The target is a phage ABA sandwich domain-containing protein from Paenibacillus.

Target sequence: MVKDMTDQQLNRWLAEYMGYTISEYKNKWGWLMCPNGDNVHESLFPLDELWGFVPDYCTDPAASLEVQAAAVAENYEEYVYNLNGVIYKEYECMTFKVISAMLTATPRQRAEAAYMTLSIRE

Starting binder sequence: GYDGLRRILPPLEDEPLEYQIEYARREAEAERLPEEMYRLARENMRGGISEAQAEANRKRLEQLYKQLVQLDNETIRRRAAYERGQ

A model of the two together, with the target as the first chain:
């Protein structure tokens, strides 16, 4: 269940989907790499610290909008359906009240709905 | 962006002793540089230093990064040349 995922787990999954990768050096060190191929950070860090550099999709409003955009581009109907379920636990009819709640969704709610939308791709 | 550093490859066993010594020296430097870079990065992350010092650290990190790239490029070029002579 996505609700049982930690922010760290959800952020890592979404970052991997968005194209973040690790570039290893000497089995002990590495860089987190942006989707465009640039290093996220200049220094080498221990491998187990690298995923701490991904965007915080669960708390950062701007980052959460990036994964929302990706999910909407992939399948806007599924994203809207999933976001409805995240906000209300069960699907609510699409009233102005429901639409307003979607427009003011929290970063965590956006990230959860994006995960649900993007992870069902097989 | 840099596509990440390749692991420095061990020398072929039939290479001259001078090359093996130089490879060992390059390998030791390649092991030491990440530690220095990590120390500088952690200092900037902790804070409590002047902006001038933080900027000096960023410039030093950039220099160290270029040194790592140079070490990696030297190793790749030497291996490729040696393999062509096999």
């Amino acid at each position: 269940m996505v609700k049982d995922m930690t922010d760290q787990q959800l952020n890592r999954w979404l970052a991997e989907y968005m194209g973040y990768t690790i570039s290893e050096y000497k089995n002990k060190w590495g860089w987190l790499m942006c989707p465009n191929g640039d290093n996220v950070h200049e220094s080498l860090f221990p491998l187990d610290e690298l995923w701490g550099f991904v965007p915080d999709y669960c708390t950062d409003p701007a980052a959460s909008l990036e994964v929302q955009a990706a999910a909407v581009a992939e399948n806007y109907e599924e994203y809207v359906y999933n976001l409805n379920g995240v906000i209300y636990k069960e699907y609510e009819c699409m009233t102005f009240k429901v639409i307003s709640a979607m427009l003011t969704a929290t970063p965590r709610q956006r990230a959860e709905a994006a995960y649900m939308t993007l992870s069902i791709r097989e | 962006g840099y596509d990440g550093l390749r692991r420095i490859l061990p020398p072929l066993e039939d290479e001259p002793l001078e090359y093996q010594i130089e490879y060992a020296r390059r390998e030791a430097e390649a092991e030491r540089l990440p530690e220095e870079m990590y120390r500088l990065a952690r200092e900037n992350m902790r804070g409590g230093i002047s902006e001038a010092q933080a900027e000096a650290n960023r410039k030093r990190l950039e220099q160290l990064y270029k040194q790592l790239v140079q070490l990696d490029n030297e190793t790749i070029r030497r291996r490729a040349a040696y393999e062509r002579g096999q």

All structures and binding effects described here are computed predictions, and none is a laboratory measurement.

What do A30V and M45N do in the binder's first helix, where Ala30 grazes target Tyr25 and Lys26, and Met45 rests on target Phe45?

Prediction: These replacements are expected to hurt greatly against the reference, the best design so far, here the starting binder. No reliable complex emerges. Polar asparagine may be a poor partner for the phenyl ring.

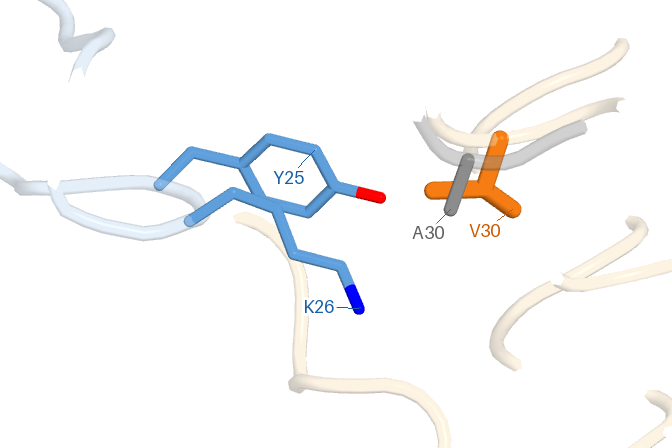
A30V near target Tyr25 and Lys26, with the old side chain gray, the new one orange and target residues blue. Only one of the repeated predictions is pictured each time, with dashes for its possible hydrogen bonds; only those that persist from model to model count as bonds in the text.

What about I8F, Y38E, R42E and Y65E? Binder Tyr38 lies against target Trp29, Phe45 and Pro46 and hydrogen-bonds to Ser43 and Glu49. Binder Arg42 brushes target Phe45 and Glu49, binder Tyr65 meets target Trp31, and binder Ile8 has no steady partner.

Prediction: The variant is far inferior by the score, with no dependable placement. Two new acids near target Glu49 could be repelled.

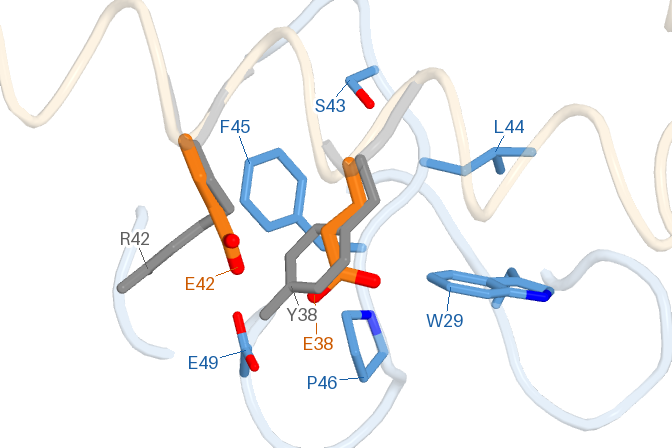
Y38E and R42E overlaid on the earlier pose, near target Phe45 and Glu49.

How do G4A, E35Q, R42L and R58P fare? Binder Gly4 is free of the target, Glu35 leans on target Trp29, Arg42 skims target Phe45 and Glu49, and Arg58 skims target Glu42.

Prediction: Much worse binding is predicted, and the binder finds no clear position. Proline may disrupt its second helix.

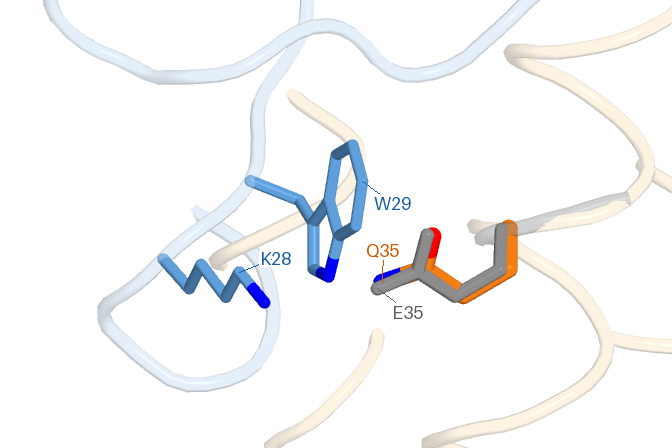
E35Q overlaid on the earlier pose, beside target Lys28 and Trp29.

What follows from R7D and P34A? Arg7, in the binder's opening loop, has no lasting contact, while Pro34, in its first helix, touches target Tyr25, Trp29 and Leu44.

Prediction: The pair is expected to help and becomes the reference. Binder Asp7 hydrogen-bonds to the backbone of target Lys26, and binder Ala34 keeps only target Trp29. Binder Glu27 and Ala30 settle against that lysine. An acid may suit its surroundings, and alanine the helix, but this step cannot separate the two.

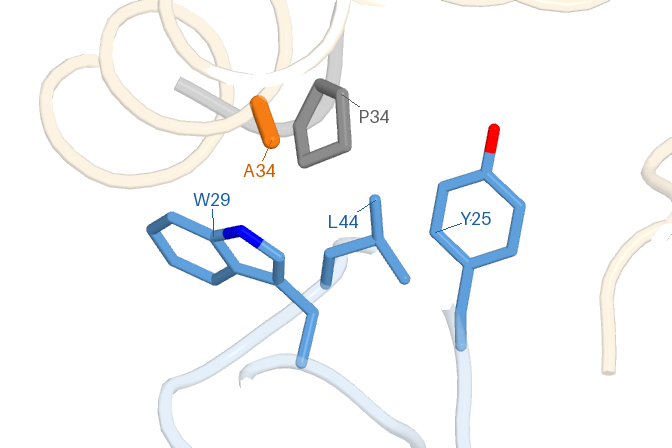
P34A with target Tyr25, Trp29 and Leu44.

What happens with Y38K, Q70R, T75D and A80E? Of these binder residues, only Tyr38 engages the target, from Trp29 across to Glu49.

Prediction: The set is predicted to destabilize the complex severely, leaving no trustworthy arrangement. Lysine could pair with target Glu49 but probably cannot replace a ring's broad packing.

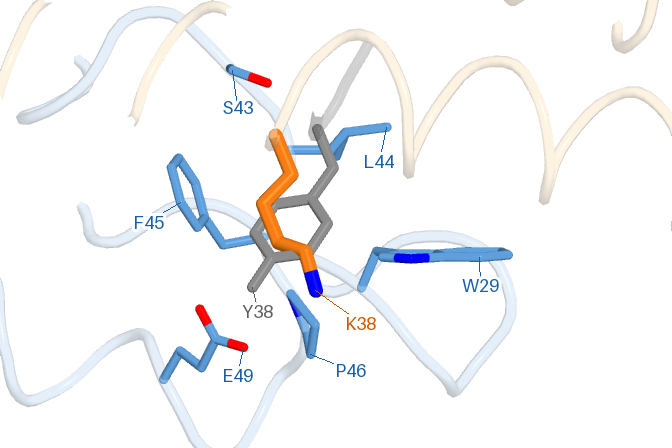
Y38K with target Trp29, Phe45, Pro46 and Glu49.

How does the binder take L5I, E27L, Y38W and A41G? Its Leu5 touches target Tyr25 and Trp31, its Glu27 forms a salt bridge with target Lys26, its Tyr38 bonds to target Glu49, and its Ala41 meets target Phe45.

Prediction: It is predicted to bind far worse. Binder Ile5 disengages, Leu27 and Gly41 hardly reach the target, and Trp38 packs without the hydrogen bond. These losses plausibly add up.

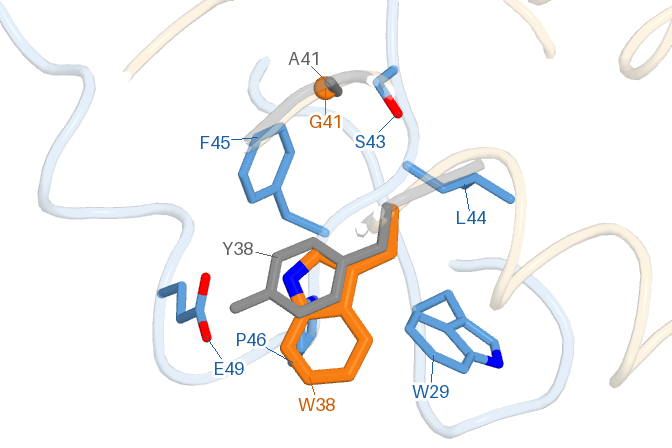
Y38W and A41G near target Ser43, Phe45 and Glu49.

What of L5M, E27N, Y38F and D72N? Binder Leu5 and Tyr38 cover the target's aromatic rings, and binder Glu27 and Asp72 both pair with target Lys26, the aspartate also bonding to target Tyr25.

Prediction: By the score, this is greatly inferior. Binder Met5 and Phe38 still pack and Asn27 hydrogen-bonds to the lysine, but Asn72 lets go. Losing both salt bridges and the hydroxyl that reached target Glu49 may explain it.

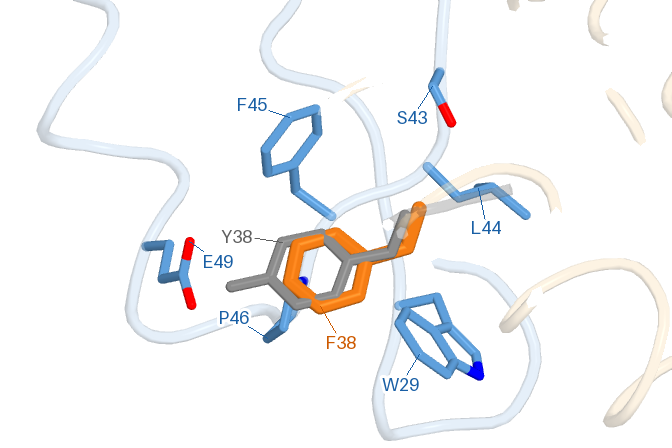
Y38F with target Trp29, Phe45, Pro46 and Glu49.

Where do D7Y, E27Q, A30I and R42Q lead? Binder Asp7, Glu27 and Ala30 surround target Lys26, while binder Arg42 now touches target Phe45 and pairs with Glu49.

Prediction: They are expected to hurt badly. Binder Tyr7 and Gln42 detach, Gln27 offers only a neutral hydrogen bond, and Ile30 adds target Tyr25. The extra packing apparently cannot offset the lost charge pairs.

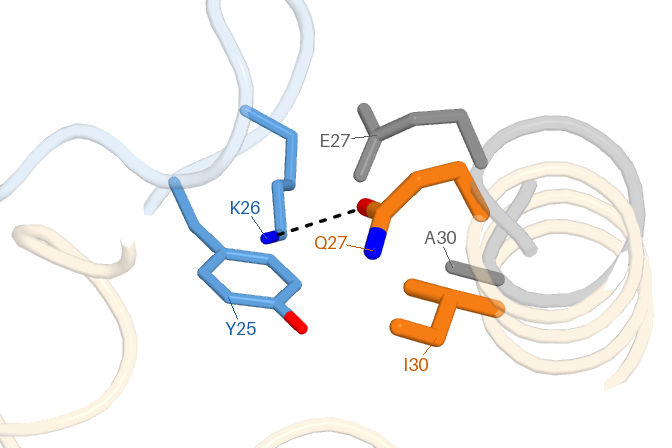
A30I and E27Q beside target Tyr25 and Lys26.

What results from L5R and A34P, given that binder Leu5 sits on target Tyr25 and Trp31, and binder Ala34 on target Trp29?

Prediction: Binding is predicted to be worse. Binder Pro34 regains target Tyr25 and Leu44, but binder Arg5 leaves the rings and only grazes target Glu24. That site probably prefers a nonpolar side chain.

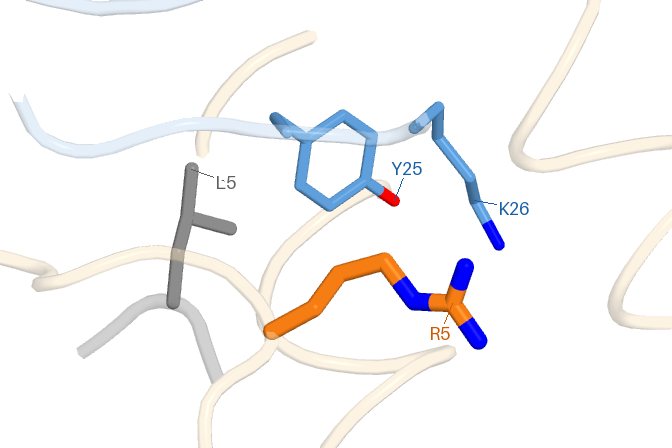
L5R near target Tyr25 and Lys26, with the old binder overlaid on the new pose.

What do L5I and Y38W do alone, with binder Leu5 on target Tyr25 and Trp31, and binder Tyr38 spanning target Trp29, Phase-adjacent Pro46, Phe45 and Glu49?

Prediction: The result is inferior by the score. Both new residues keep those partners, including the hydrogen bond, so their contacts do not explain it. Binder Gly1 and Arg42 lose their hold on target Ser23 and Phe45 respectively, perhaps reflecting a shifted fit.

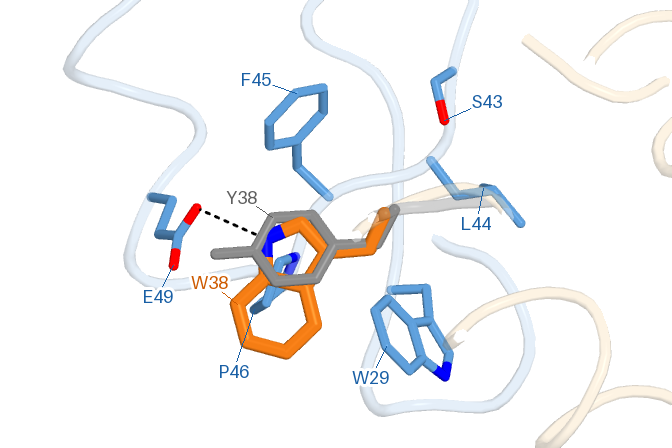
Y38W with target Trp29, Phe45, Pro46 and Glu49.

How about Y2H, L5W, E31K and E35L? Binder Tyr2 and Leu5 share target Trp31, with the tyrosine also bonding to the backbone of target Glu42 and Ser43. Binder Glu31 and Glu35 touch target Trp29, and the former pairs with target Lys28.

Prediction: Strong destabilization of the complex is predicted, without a credible docking. Placing lysine opposite lysine is one possible cause.

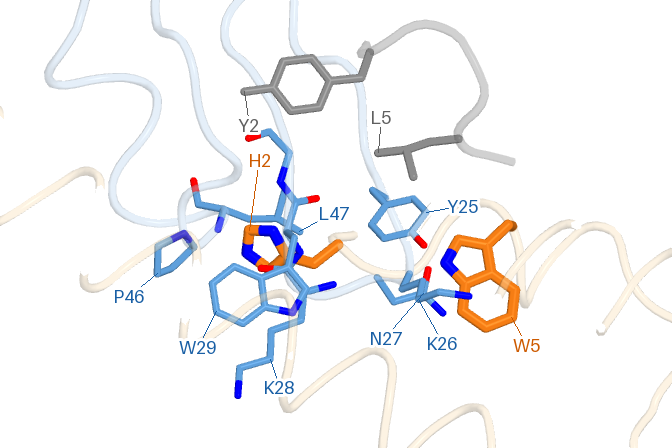
Y2H and L5W overlaid on the earlier pose, near target Tyr25 and Trp29.

What comes of R26Y, L61I, K66Q and A81R? Leu61, in the binder's second helix, brushes target Ser43, and the other three have no steady contact.

Prediction: This variant is predicted to bind better and takes over as the reference. Binder Tyr26 lies along target Lys26 and hydrogen-bonds to it, binder Ile61 packs against target Ser43, and binder Gln66 and Arg81 stay clear. Trading a positive charge for a ring beside the lysine may contribute, though binder Asp72 loses its salt bridge there.

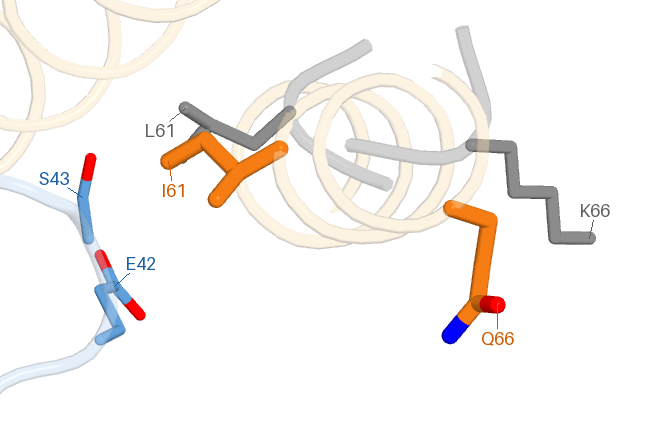
L61I and K66Q with target Glu42 and Ser43.

What is the effect of R6F and D7Y in the binder's loop, where Arg6 skims target Tyr25 and Asp7 bonds to the backbone of target Lys26?

Prediction: They are expected to hurt. Binder Phe6 gains no real packing and Tyr7 loses the bond, which suggests that rings here do not make up for the small acid.

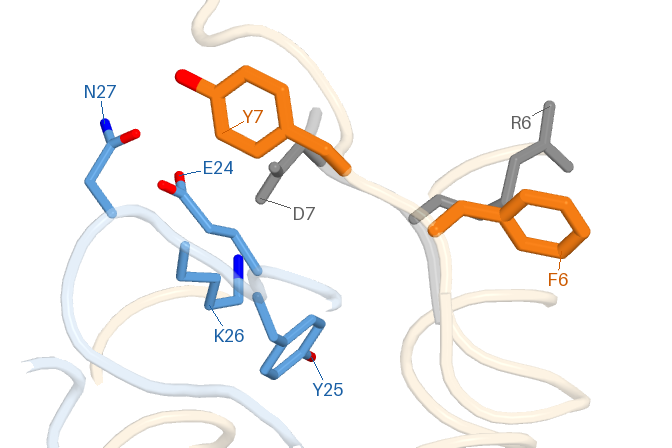
D7Y and R6F near target Tyr25 and Lys26.

How do A34L and Y38E compare, when binder Ala34 and Tyr38 both touch target Trp29 and the tyrosine bonds to target Glu49?

Prediction: The pair is predicted to destabilize the complex. Binder Leu34 also reaches target Tyr25 and Leu44, and binder Glu38 still packs but puts its charge near target Glu49. Repulsion may outweigh the salt bridges gained by binder Arg42 and Arg58.

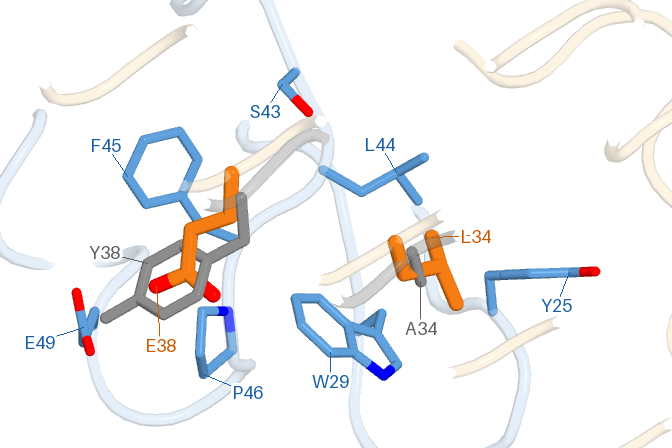
Y38E and A34L with target Tyr25, Trp29, Leu44 and Glu49.

What about G1S, D7R, E31R and A54R? Binder Asp7 holds target Lys26 and binder Glu31 holds target Lys28 and Trp29, while binder Gly1 and Ala54 have no steady partners.

Prediction: Far worse binding is predicted, with no convincing complex. Two acids become arginines beside target lysines, which probably repel them.

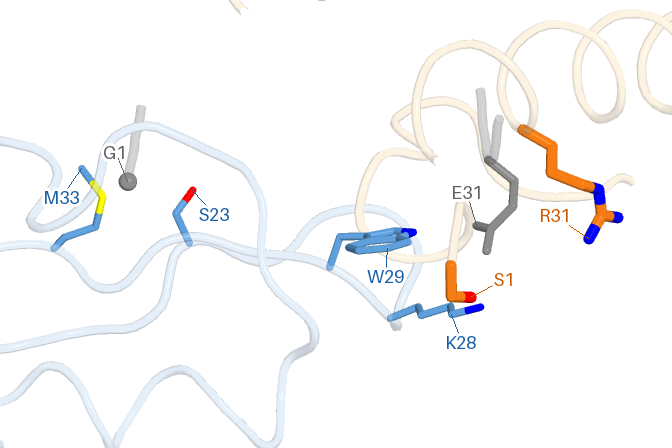
E31R and G1S overlaid on the earlier pose, near target Ser23, Lys28 and Trp29.

How do L12S, E35Q, Y65V and E83R fare? Binder Glu35 touches target Trp29 and binder Tyr65 touches target Trp31, while the other two are unengaged.

Prediction: The variant is superior by the score and is the new reference. Binder Gln35 keeps target Trp29, binder Val65 only grazes target Glu42, and binder Ser12 and Arg83 make no steady contact. Binder Gly1 gains a backbone hydrogen bond to target Asn39, but binder Glu62 nears the like-charged target Glu42. The contacts offer no clear explanation.

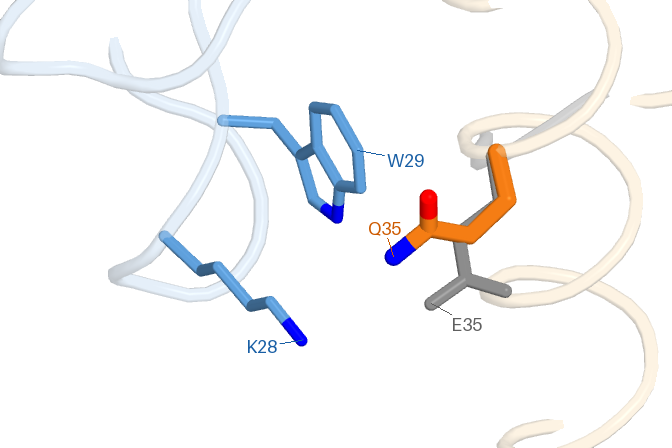
E35Q beside target Lys28 and Trp29.

What do Y2M, E31G, I61L and L68A bring? Binder Tyr2 engages target Trp31, Asn39 and Glu42, and binder Glu31 engages target Lys28 and Trp29. Binder Ile61 meets target Glu42 and Ser43, and binder Leu68 meets target Tyr25.

Prediction: This step is expected to hurt considerably. Binder Met2 packs without the hydrogen bond, and Gly31, Leu61 and Ala68 scarcely reach the target. Thinner packing and the lost pairing with target Lys28 are likely reasons.

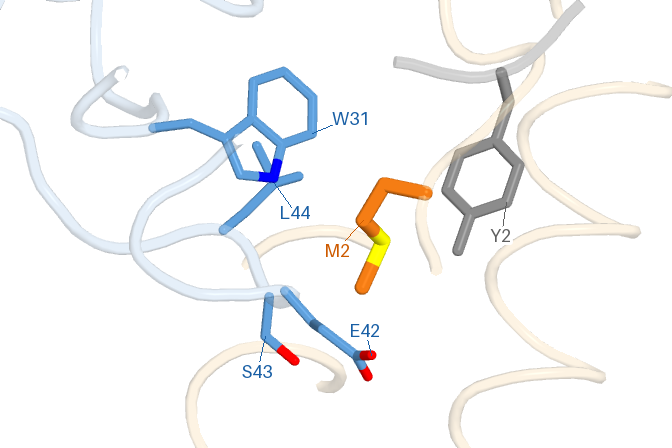
Y2M near target Trp31, Glu42 and Ser43, with the old binder overlaid on the new pose.

What happens with Y38L and L68Y, where binder Tyr38 bonds to target Glu49 and binder Leu68 rests on target Tyr25?

Prediction: The score finds this far inferior. Binder Leu38 packs but cannot make that bond. Binder Tyr68 keeps its partner and bonds to target Lys26, while binder Asp7 loses its bond there and Ala30 its packing. The missing hydroxyl and crowding near the lysine may both matter.

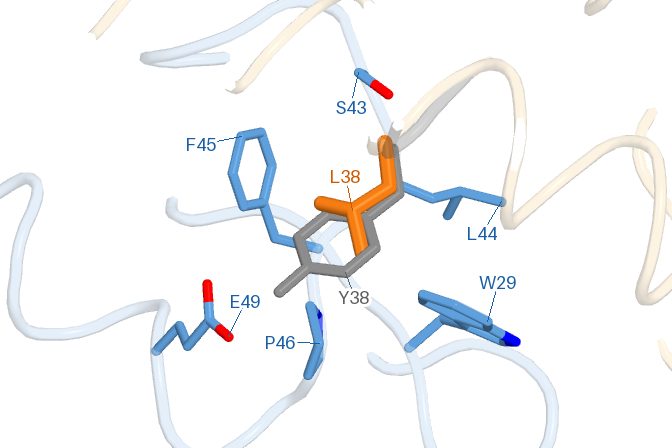
Y38L with target Trp29, Phe45, Pro46 and Glu49.

What of E31M, A41W, I61N and D72R? In that order, the old binder residues contact target Lys28 and Trp29, target Phe45, target Glu42 and Ser43, and target Tyr25.

Prediction: They are predicted to destabilize the complex heavily, and no reliable pose appears. Tryptophan may overfill alanine's space, and two acids near target lysines disappear.

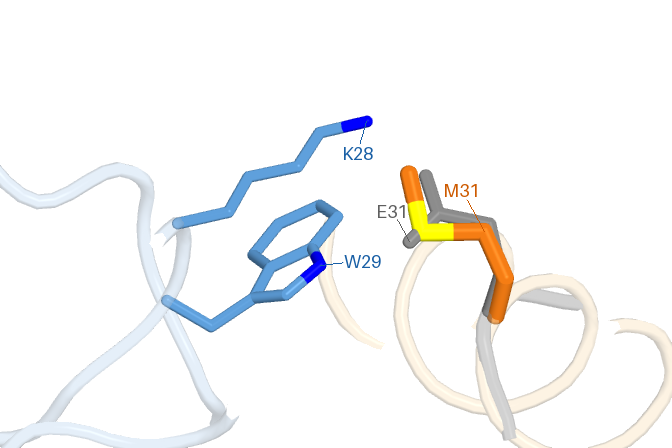
E31M overlaid on the earlier pose, beside target Lys28 and Trp29.

The best design carries R7D, L12S, R26Y, P34A, E35Q, L61I, Y65V, K66Q, A81R and E83R. It is predicted to bind far better than the start, with a confidently modelled interface.

Final binder sequence: GYDGLRDILPPSEDEPLEYQIEYARYEAEAERLAQEMYRLARENMRGGISEAQAEANRKRIEQLVQQLVQLDNETIRRRARYRRGQ

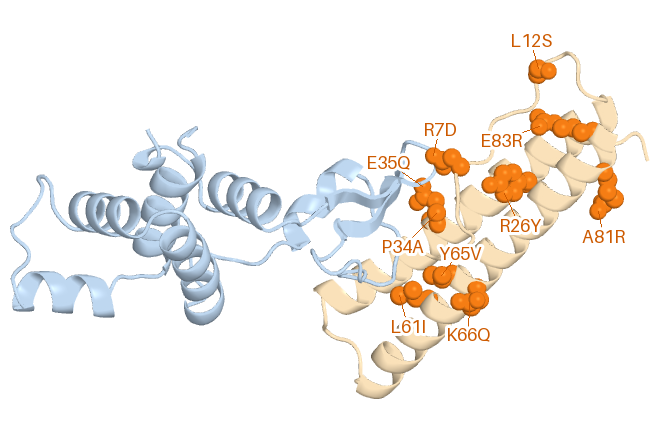
The final complex, with the target pale blue, the binder pale orange and changed side chains as orange spheres.

What does this target want from a binder?

The predictions favor tyrosine at binder position 38, covering target Trp29, Phe45 and Pro46 while bonding to Glu49. Every variant that replaced it did worse, though always with other replacements present. They also favor nonpolar cover: binder Leu5 and Leu68 on target Tyr25, binder Ala41 and Met45 on target Phe45, and binder Met37 and Ile61 by target Ser43. Binder Tyr2 adds a ring against target Trp31, and small Ala30 and Ala34 fit along the first helix.

Around target Lys26 and Lys28, the predictions favor acids and hydrogen-bonding groups, namely binder Asp7, Tyr26, Glu31 and Asp72. They disfavor positive charges at binder positions 5, 7 and 31, an acid facing target Glu49, and glycine in place of contacting helix residues.